Side-chain requirements of a minibinder against p-cumate dioxygenase

A binder at this site on bacterial p-cumate dioxygenase faced a mixed chemical problem. A strand, a helix and several loops placed nonpolar side chains beside arginines, acids and backbone groups. Covering the nonpolar surface meant displacing water, yet any polar group buried along with it would need a new partner.

The target sequence, which may represent one domain of the enzyme, was: MNTHSKGGGQVERADIEDFLYLEADLLDNWLLDDWLKLFTEDAVYEIPATDNPDGRPEETLYIVADNREVLEGRVKRLQSVDAFVESPRSNTRRMISNVRVVGCDDDCVEIVANFMVVRMRKGTIDTYIGRYEHVLEVGERGNFLFRRRRAVLDHDALRPHGKISIIL

The starting binder, of 79 residues, was: GEIYYEMLSFKEGKRYIFLELFVYDDSIEVSILLNGKEIYYSKNKNVSYKEALEIMREELKKRGLNKALKLVEFLIKKY

Computed backbone of the complex, before any changes:
């Protein structure tokens, strides 16, 4: 079943995949202002710090728990030359797979996917592996915005704890 | 060694907090921002990553930023 009916029309997995691939392209090219346009006004960006990712940010520990305003601040900091000693940004490559629709309600769809983000800088390679648990607001003809952008890191892949210098 | 930047963020009540580490070959800068305003900064020579987190923990404790303190204490235990 490749379609889910809600909101302004049918939602196909391929449309969701295209949206996630567009996001990955924006992030890999550091087009962070364009990336922010993918978010609703009430959006959240989240990365849990605990084994219990089902807990809410007010109830469990999170490494990142940004509302829209804080997320805009994060983007501003990442764009600042003062955030990096030598100005060169990390080269990143995002691979997204195994996209599944796991819920559909009103004008939103809930999706899960696997991710791998490779960060490369000055001879160092870091790999971040985990899953996305996003809520997308659905518009007409496959238009999407993040209501919740949530990255859950695998515990085995979180070797350099607190070394999250990029958007996952 | 590797030079990188790290930022953690969350809300504490009606405020938002950024916890920042700027890691260089021989130093680590620790920064804490509250609602976008830097409320603490230090440059610390010859400290480990764990020692930098301990500095951050102390400064959060002084300021009563308890949710941020819990996060930093969690990170210290994992190192």
């Amino acid at each position: 079943m490749n379609t889910h009916s809600k909101g302004g029309g049918q939602v196909e997995r391929a449309d969701i995949e295209d949206f996630l691939y567009l996001e990955a392209d924006l992030l890999d090219n550091w087009l962070l202002d364009d990336w922010l346009k993918l978010f609703t006004e009430d959006a959240v960006y989240e990365i849990p710090a605990t084994d219990n990712p089902d807990g809410r940010p007010e109830e469990t520990l999170y490494i990142v728990a940004d509302n829209r305003e804080v997320l805009e601040g994060r983007v501003k900091r990442l764009q600042s030359v003062d955030a990096f000693v030598e100005s060169p940004r990390s080269n990143t490559r995002r691979m997204i797979s195994n996209v599944r629709v796991v819920g559909c309600d009103d004008d939103c769809v809930e999706i899960v996917a696997n991710f791998m983000v490779v960060r490369m800088r000055k001879g160092t390679i870091d790999t971040y592996i985990g899953r996305y648990e996003h809520v997308l607001e659905v518009g007409e003809r496959g238009n999407f915005l993040f209501r919740r952008r949530r990255a859950v890191l695998d515990h085995d892949a979180l070797r350099p704890h607190g070394k999250i210098s990029i958007i996952l | 060694g590797e030079i990188y930047y790290e930022m953690l963020s969350f809300k504490e009540g009606k405020r938002y907090i950024f916890l920042e580490l700027f890691v260089y070959d021989d130093s680590i800068e620790v920064s804490i921002l509250l609602n976008g305003k830097e409320i603490y900064y230090s440059k610390n020579k010859n400290v480990s990553y764990k020692e930098a987190l301990e500095i951050m923990r102390e400064e959060l404790k002084k300021r009563g930023l308890n949710k941020a303190l819990k996060l930093v204490e969690f990170l210290i235990k994992k190192y």

All structures and binding outcomes described here were computed, and none was measured. Each design introduced mutations into the best design so far, initially the starting binder, and was compared with it.

The combination L8S, L71K and F74E was strongly disfavored by the calculation. Binder L8 on the first strand and L71 on the second helix had rested against target I63, while binder F74 had covered target A49 and L61. The variant could not be placed reliably. Putting polar and charged groups on this nonpolar patch was probably costly, though the blame could not be divided.

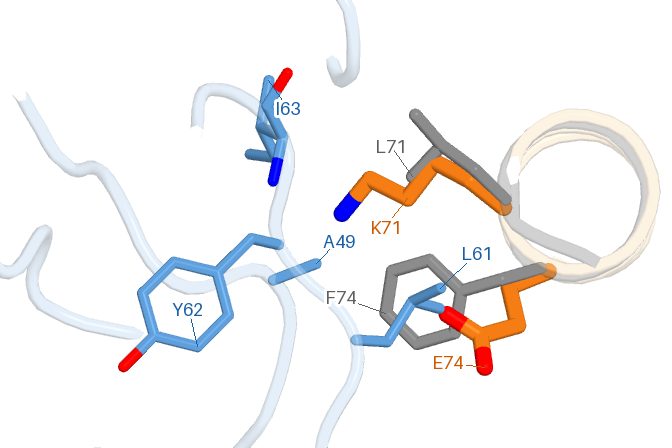
L71K and F74E are overlaid on the earlier pose near target A49, L61 and I63, with old side chains in gray, new ones in orange and target residues in blue. Here and below, any dashes link polar atoms that lie close in one sampled model; the discussion ignores those that don't recur across predictions.

F74Y alone left the calculation essentially indifferent. The ring stayed against target A49 and L61, and the tyrosine also reached target D51 and hydrogen-bonded to target T50. These bonds may only have repaid the cost of removing water from the hydroxyl. Phenylalanine was retained.

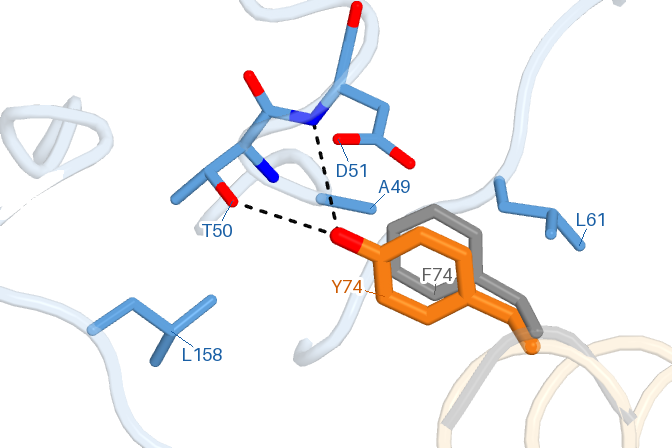
F74Y is shown with target A49, T50, D51 and L61.

The calculation disfavored F18Y, E20A and F74H together. On the second strand, binder F18 had lain across V70, G73, R74 and R77 of the target helix, and binder E20 had formed a salt bridge with R77. That bridge was no longer possible, and the rings at binder positions 18 and 74 became more polar. Without a dependable model of the complex, the cause remained uncertain.

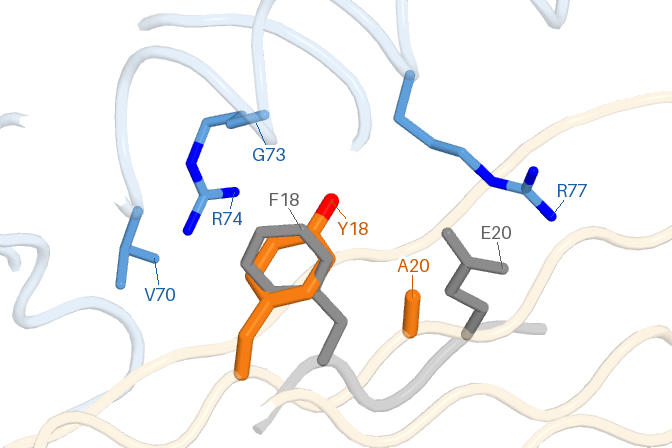
F18Y and E20A are shown with target V70, G73, R74 and R77.

I3E, on the first strand, was neither favored nor disfavored. A backbone hydrogen bond to target R121 gave way to one with target R119, and the glutamate formed salt bridges with target R121 and K122. Binder E2, however, lost its bridge to R119, so the gains and losses may have canceled. The starting binder remained the best design so far.

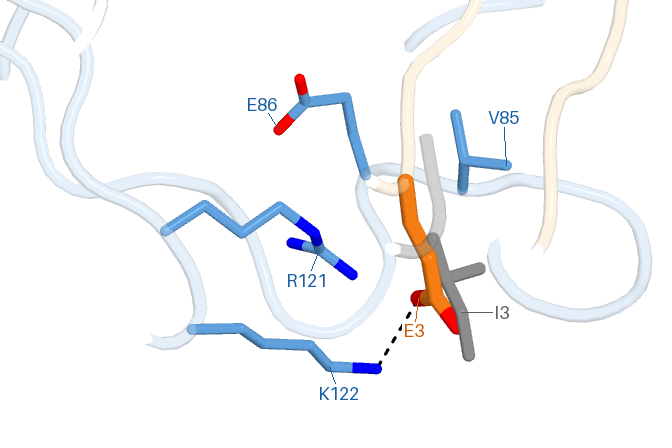
I3E is shown with target V85, E86, R121 and K122.

E2L, F10Q and F74Y together were strongly favored by the calculation. Binder E2, in the N-terminal loop, had paired with target R119 but sat near the like charge of target D126, whereas leucine found nonpolar contact with target V85. Binder F10 had only grazed target A65 and D66, whereas glutamine lay against target Y62 and hydrogen-bonded to its backbone. Binder Y74 bonded to the backbone of target A49. Since F74Y alone had been neutral, the other mutations plausibly mattered more. All three were carried forward.

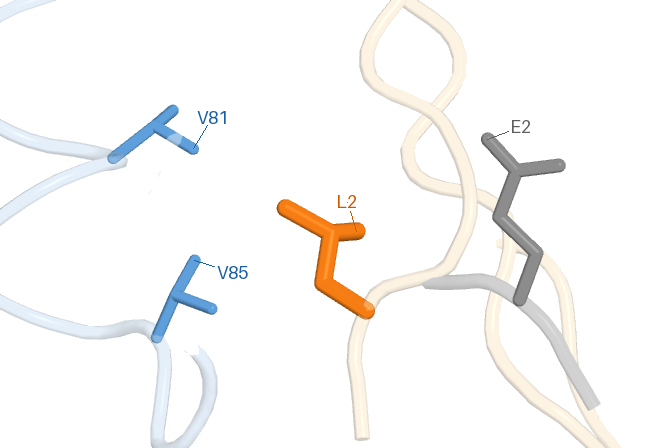
E2L is shown with target V81 and V85, with the old binder overlaid on the new pose.

The calculation favored Y49F, in the first helix, and this became the best design so far. The tyrosine had touched target K163, while the phenylalanine made no persistent target contact. Elsewhere, binder Y16 gained contact with target A65 and D66, and binder F22 with target R77, although other contacts were lost. The benefit may have been indirect, as the local contacts did not explain it.

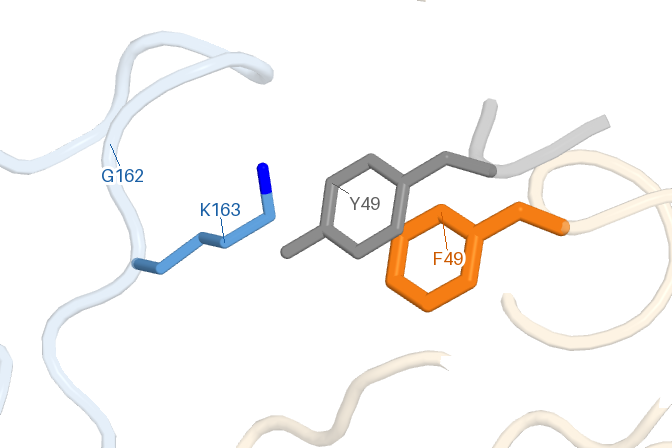
Y49F is shown with target G162 and K163.

In this new background, I3E made no appreciable difference to the calculation and was not kept. Both residues hydrogen-bonded to target R121 through the binder backbone, an interaction that needs no particular side chain. The glutamate formed no salt bridge this time.

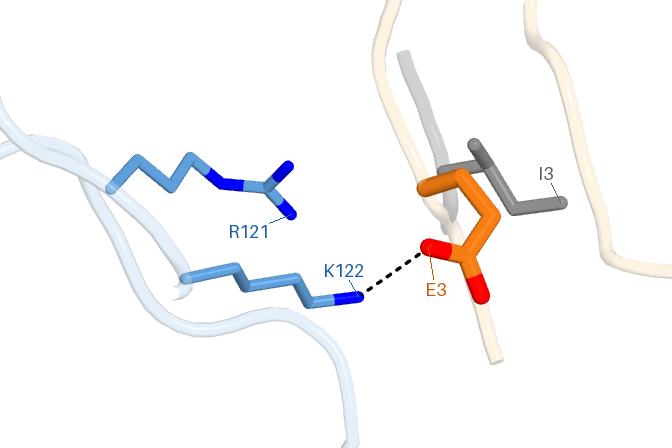
I3E is shown with target R121 and K122.

Combining I3E with L8M and L60A gave a design that the calculation rated about equal to the best so far. The backbone bond to target R121 persisted, and methionine met target I63 more fully than leucine now did. Binder position 60, in the first helix, had no lasting target contact with either residue. Binder K78 lost a salt bridge to target D156, and none of the mutations was adopted.

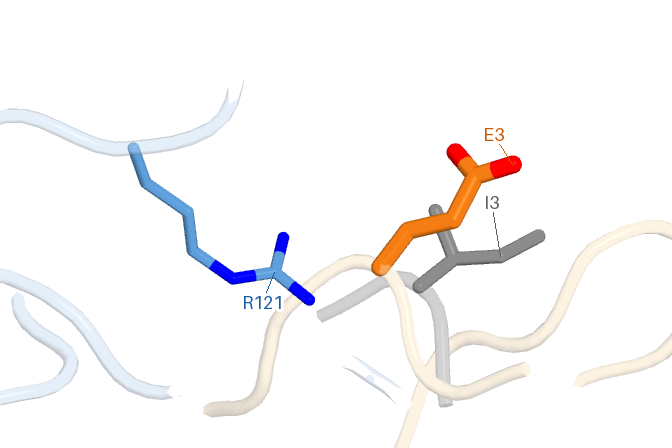
I3E is shown with target R121.

L8D by itself was strongly disfavored. The leucine had only brushed target I63 and R74, and the aspartate sat against I63. More contact was thus no advantage. A carboxylate beside a hydrocarbon side chain probably lost hydration without compensation, and aspartate is also poorly suited to a strand.

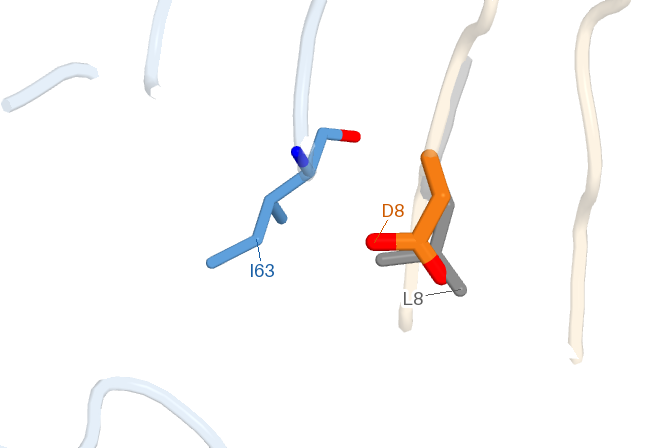
L8D is shown with target I63.

The calculation strongly disfavored L2E, L71K and Y74K, and the binder took a different pose. Binder L2 had covered target V81 and V85, but the glutamate instead engaged the backbone of target L158 and the charge of target R159. Binder L71 and Y74 had both rested on L158, with Y74 also hydrogen-bonding to target D51 and D156. Neither lysine held any contact, suggesting that a new salt bridge could not replace the lost nonpolar packing.

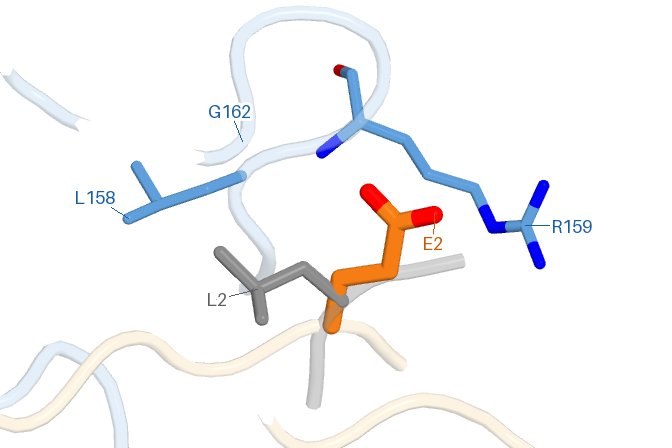
L2E is shown with target L158, R159 and G162, with the old binder overlaid on the new pose.

Taken alone, L8M was neutral in the calculation and was set aside. Methionine, like leucine, made only slight contact with target I63 and R74. Together with the aspartate result, this suggested that binder position 8 needed nonpolar character more than an exact shape.

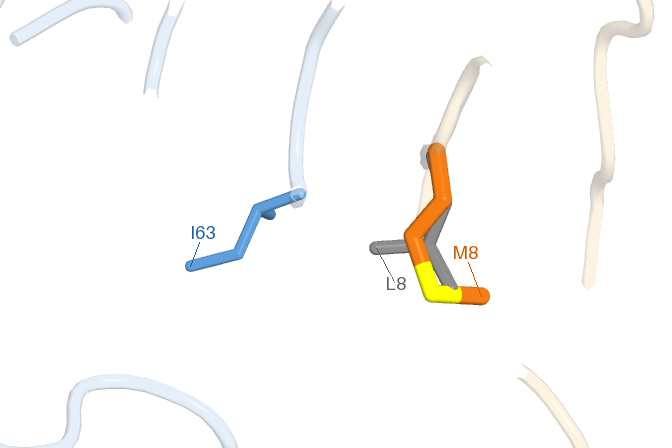
L8M is shown with target I63.

F22L, K70Q and Y79F were jointly favored by the calculation and carried forward. Binder F22, on the second strand, had touched target R77 and V81, while leucine merely skimmed V81. Binder position 70, in the second helix, stayed at the margin of target L61, and the terminal ring stayed on target P160. Binder F18 and L33 gained contact with R77, and binder K11 with target P57. The smaller residue at position 22 may have let its neighbors settle around the arginine, but no mutation was isolated.

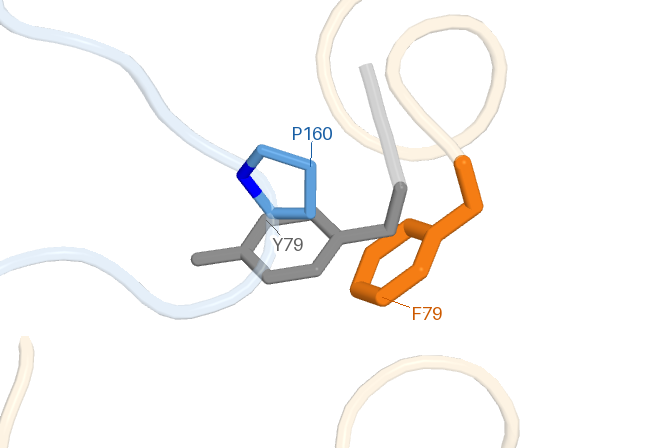
Y79F is shown with target P160.

A design bearing Y5L, F18N and L33A was strongly disfavored. Binder Y5 had spanned target L78, V81, I164 and S165, of which leucine retained only V81. Asparagine at binder position 18 left target R74 and R77 and scarcely reached target V70, while alanine at position 33, on the third strand, lost R77. The smaller side chains seemingly left too much of the target helix uncovered.

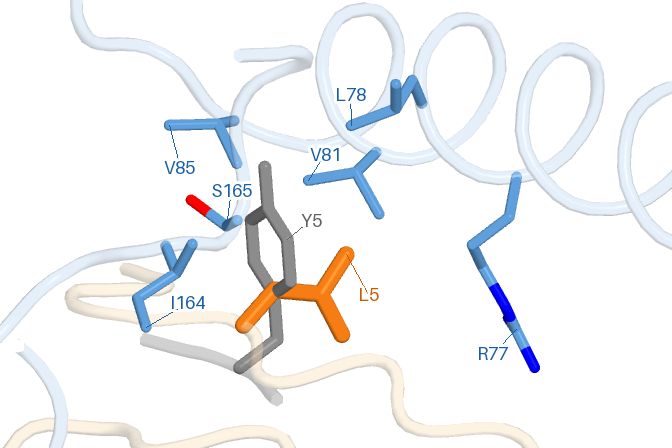
Y5L is shown with target R77, L78, V81, I164 and S165.

The calculation also strongly disfavored the single mutation K11N. This first-strand lysine had lain along target P57 and E58, whereas asparagine came only fleetingly near target P57 and A65. Binder Y16 lost contact with target A65 and D66, and binder K67 with target T60. The lysine's reach, and perhaps its charge near E58, appeared to help seat this edge of the interface.

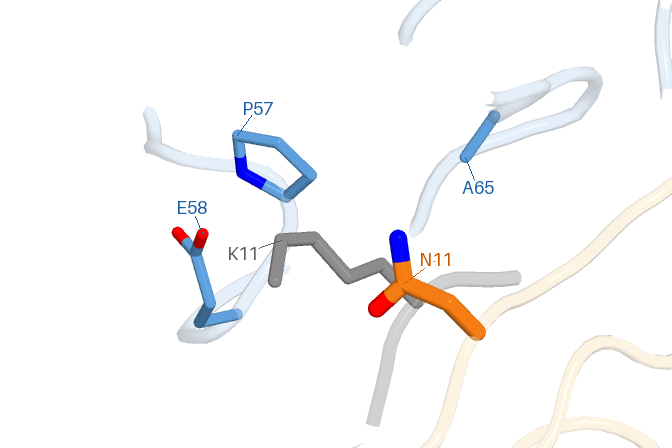
K11N is shown with target P57, E58 and A65.

Y16K, F18V and Q70K proved strongly disfavored as a set. Lysine at binder position 16 kept target N67 and V70 but gave up A65 and D66. Valine at position 18 made only glancing contact with V70, and position 70 remained peripheral to target L61. Binder M7 also lost target R77 and L78, suggesting that removal of the two rings loosened the neighboring strand.

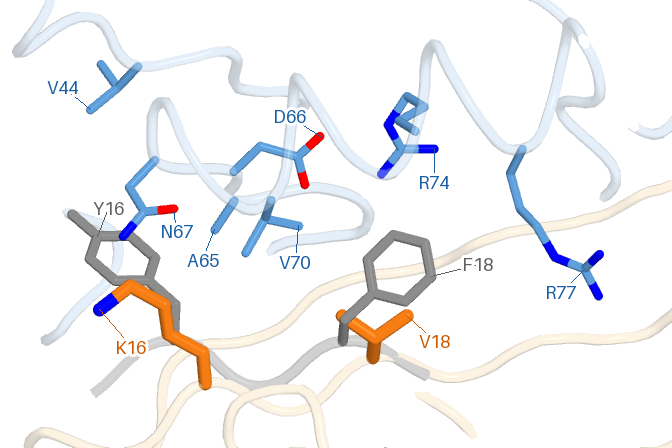
Y16K and F18V are shown with target A65, D66, N67, V70, R74 and R77.

With M7V, Y16F and F18L, the calculation strongly disfavored the design. Valine preserved the backbone hydrogen bond from binder position 7 to target R74, but not the methionine's contact with target R77 and L78. Binder F16 lost target A65 and D66, and binder L18 hardly reached target V70. All three replacements were nonpolar, so size and shape apparently mattered as well as hydrophobicity.

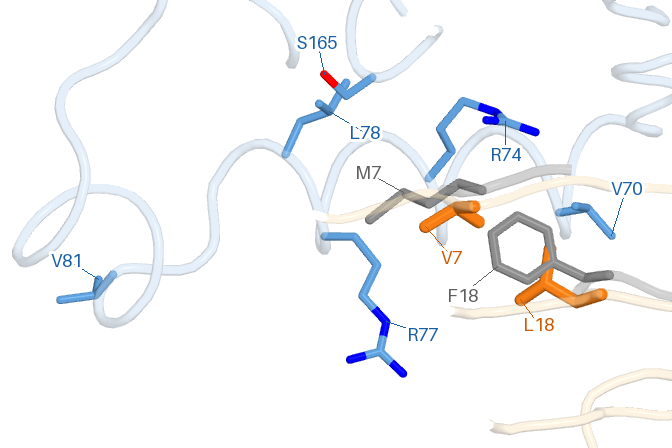
M7V and F18L are shown with target V70, R74, R77 and L78.

L2V, Q10L and F18Q were strongly disfavored by the calculation, and the pose shifted. Binder V2 still covered target V81 and V85. Leucine at binder position 10 lost the hydrogen bond to target Y62, however, and glutamine at position 18 gave up target R74 and R77. These losses offered a likelier explanation than the valine, although the mutations were not separated.

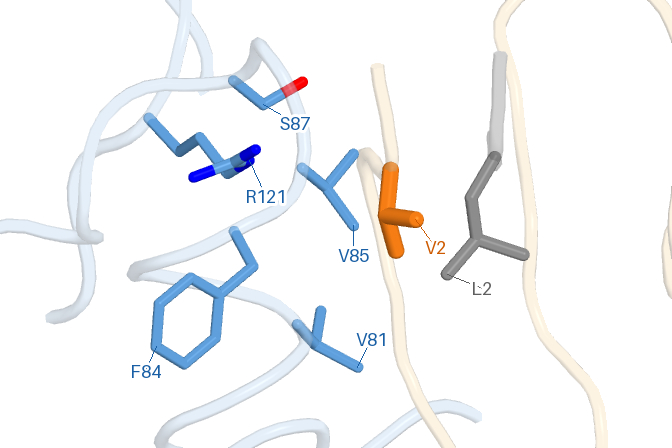
L2V is shown with target V81, F84, V85 and R121.

The best design overall carried E2L, F10Q, F22L, Y49F, K70Q, F74Y and Y79F. The calculation strongly favored it over the starting binder and predicted its interface with confidence. Its sequence was: GLIYYEMLSQKEGKRYIFLELLVYDDSIEVSILLNGKEIYYSKNKNVSFKEALEIMREELKKRGLNKALQLVEYLIKKF

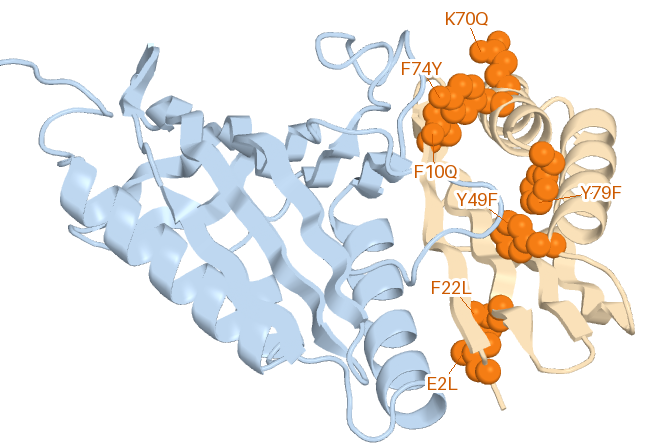
The final complex is shown with the target in pale blue, the binder in pale orange and the side chains that differ from the start as orange spheres.

The predictions favored a binder that paired with the target strand while covering the adjacent helix. Binder S9, never varied, formed backbone hydrogen bonds with target I63 and A65, and Q10 supplied a polar partner for the backbone of target Y62. Over the target helix from V70 to V85, the favored designs placed aromatic Y5, Y16 and F18 and aliphatic L2, M7 and L33, with binder E20 countering target R77. Every design that replaced F18 was disfavored, though each carried other mutations. At the target loops, the predictions favored the long side chain of binder K11 beside P57 and E58, and binder rings at positions 74 and 79 against L158 and P160.

The predictions also favored phenylalanine over tyrosine at binder position 49, and accepted leucine or methionine at position 8 and isoleucine or glutamate at position 3. They argued against an acid beside target I63, against shortening binder K11 to asparagine, and against combinations that put charges at binder positions 71 and 74 or shrank the side chains covering the target helix.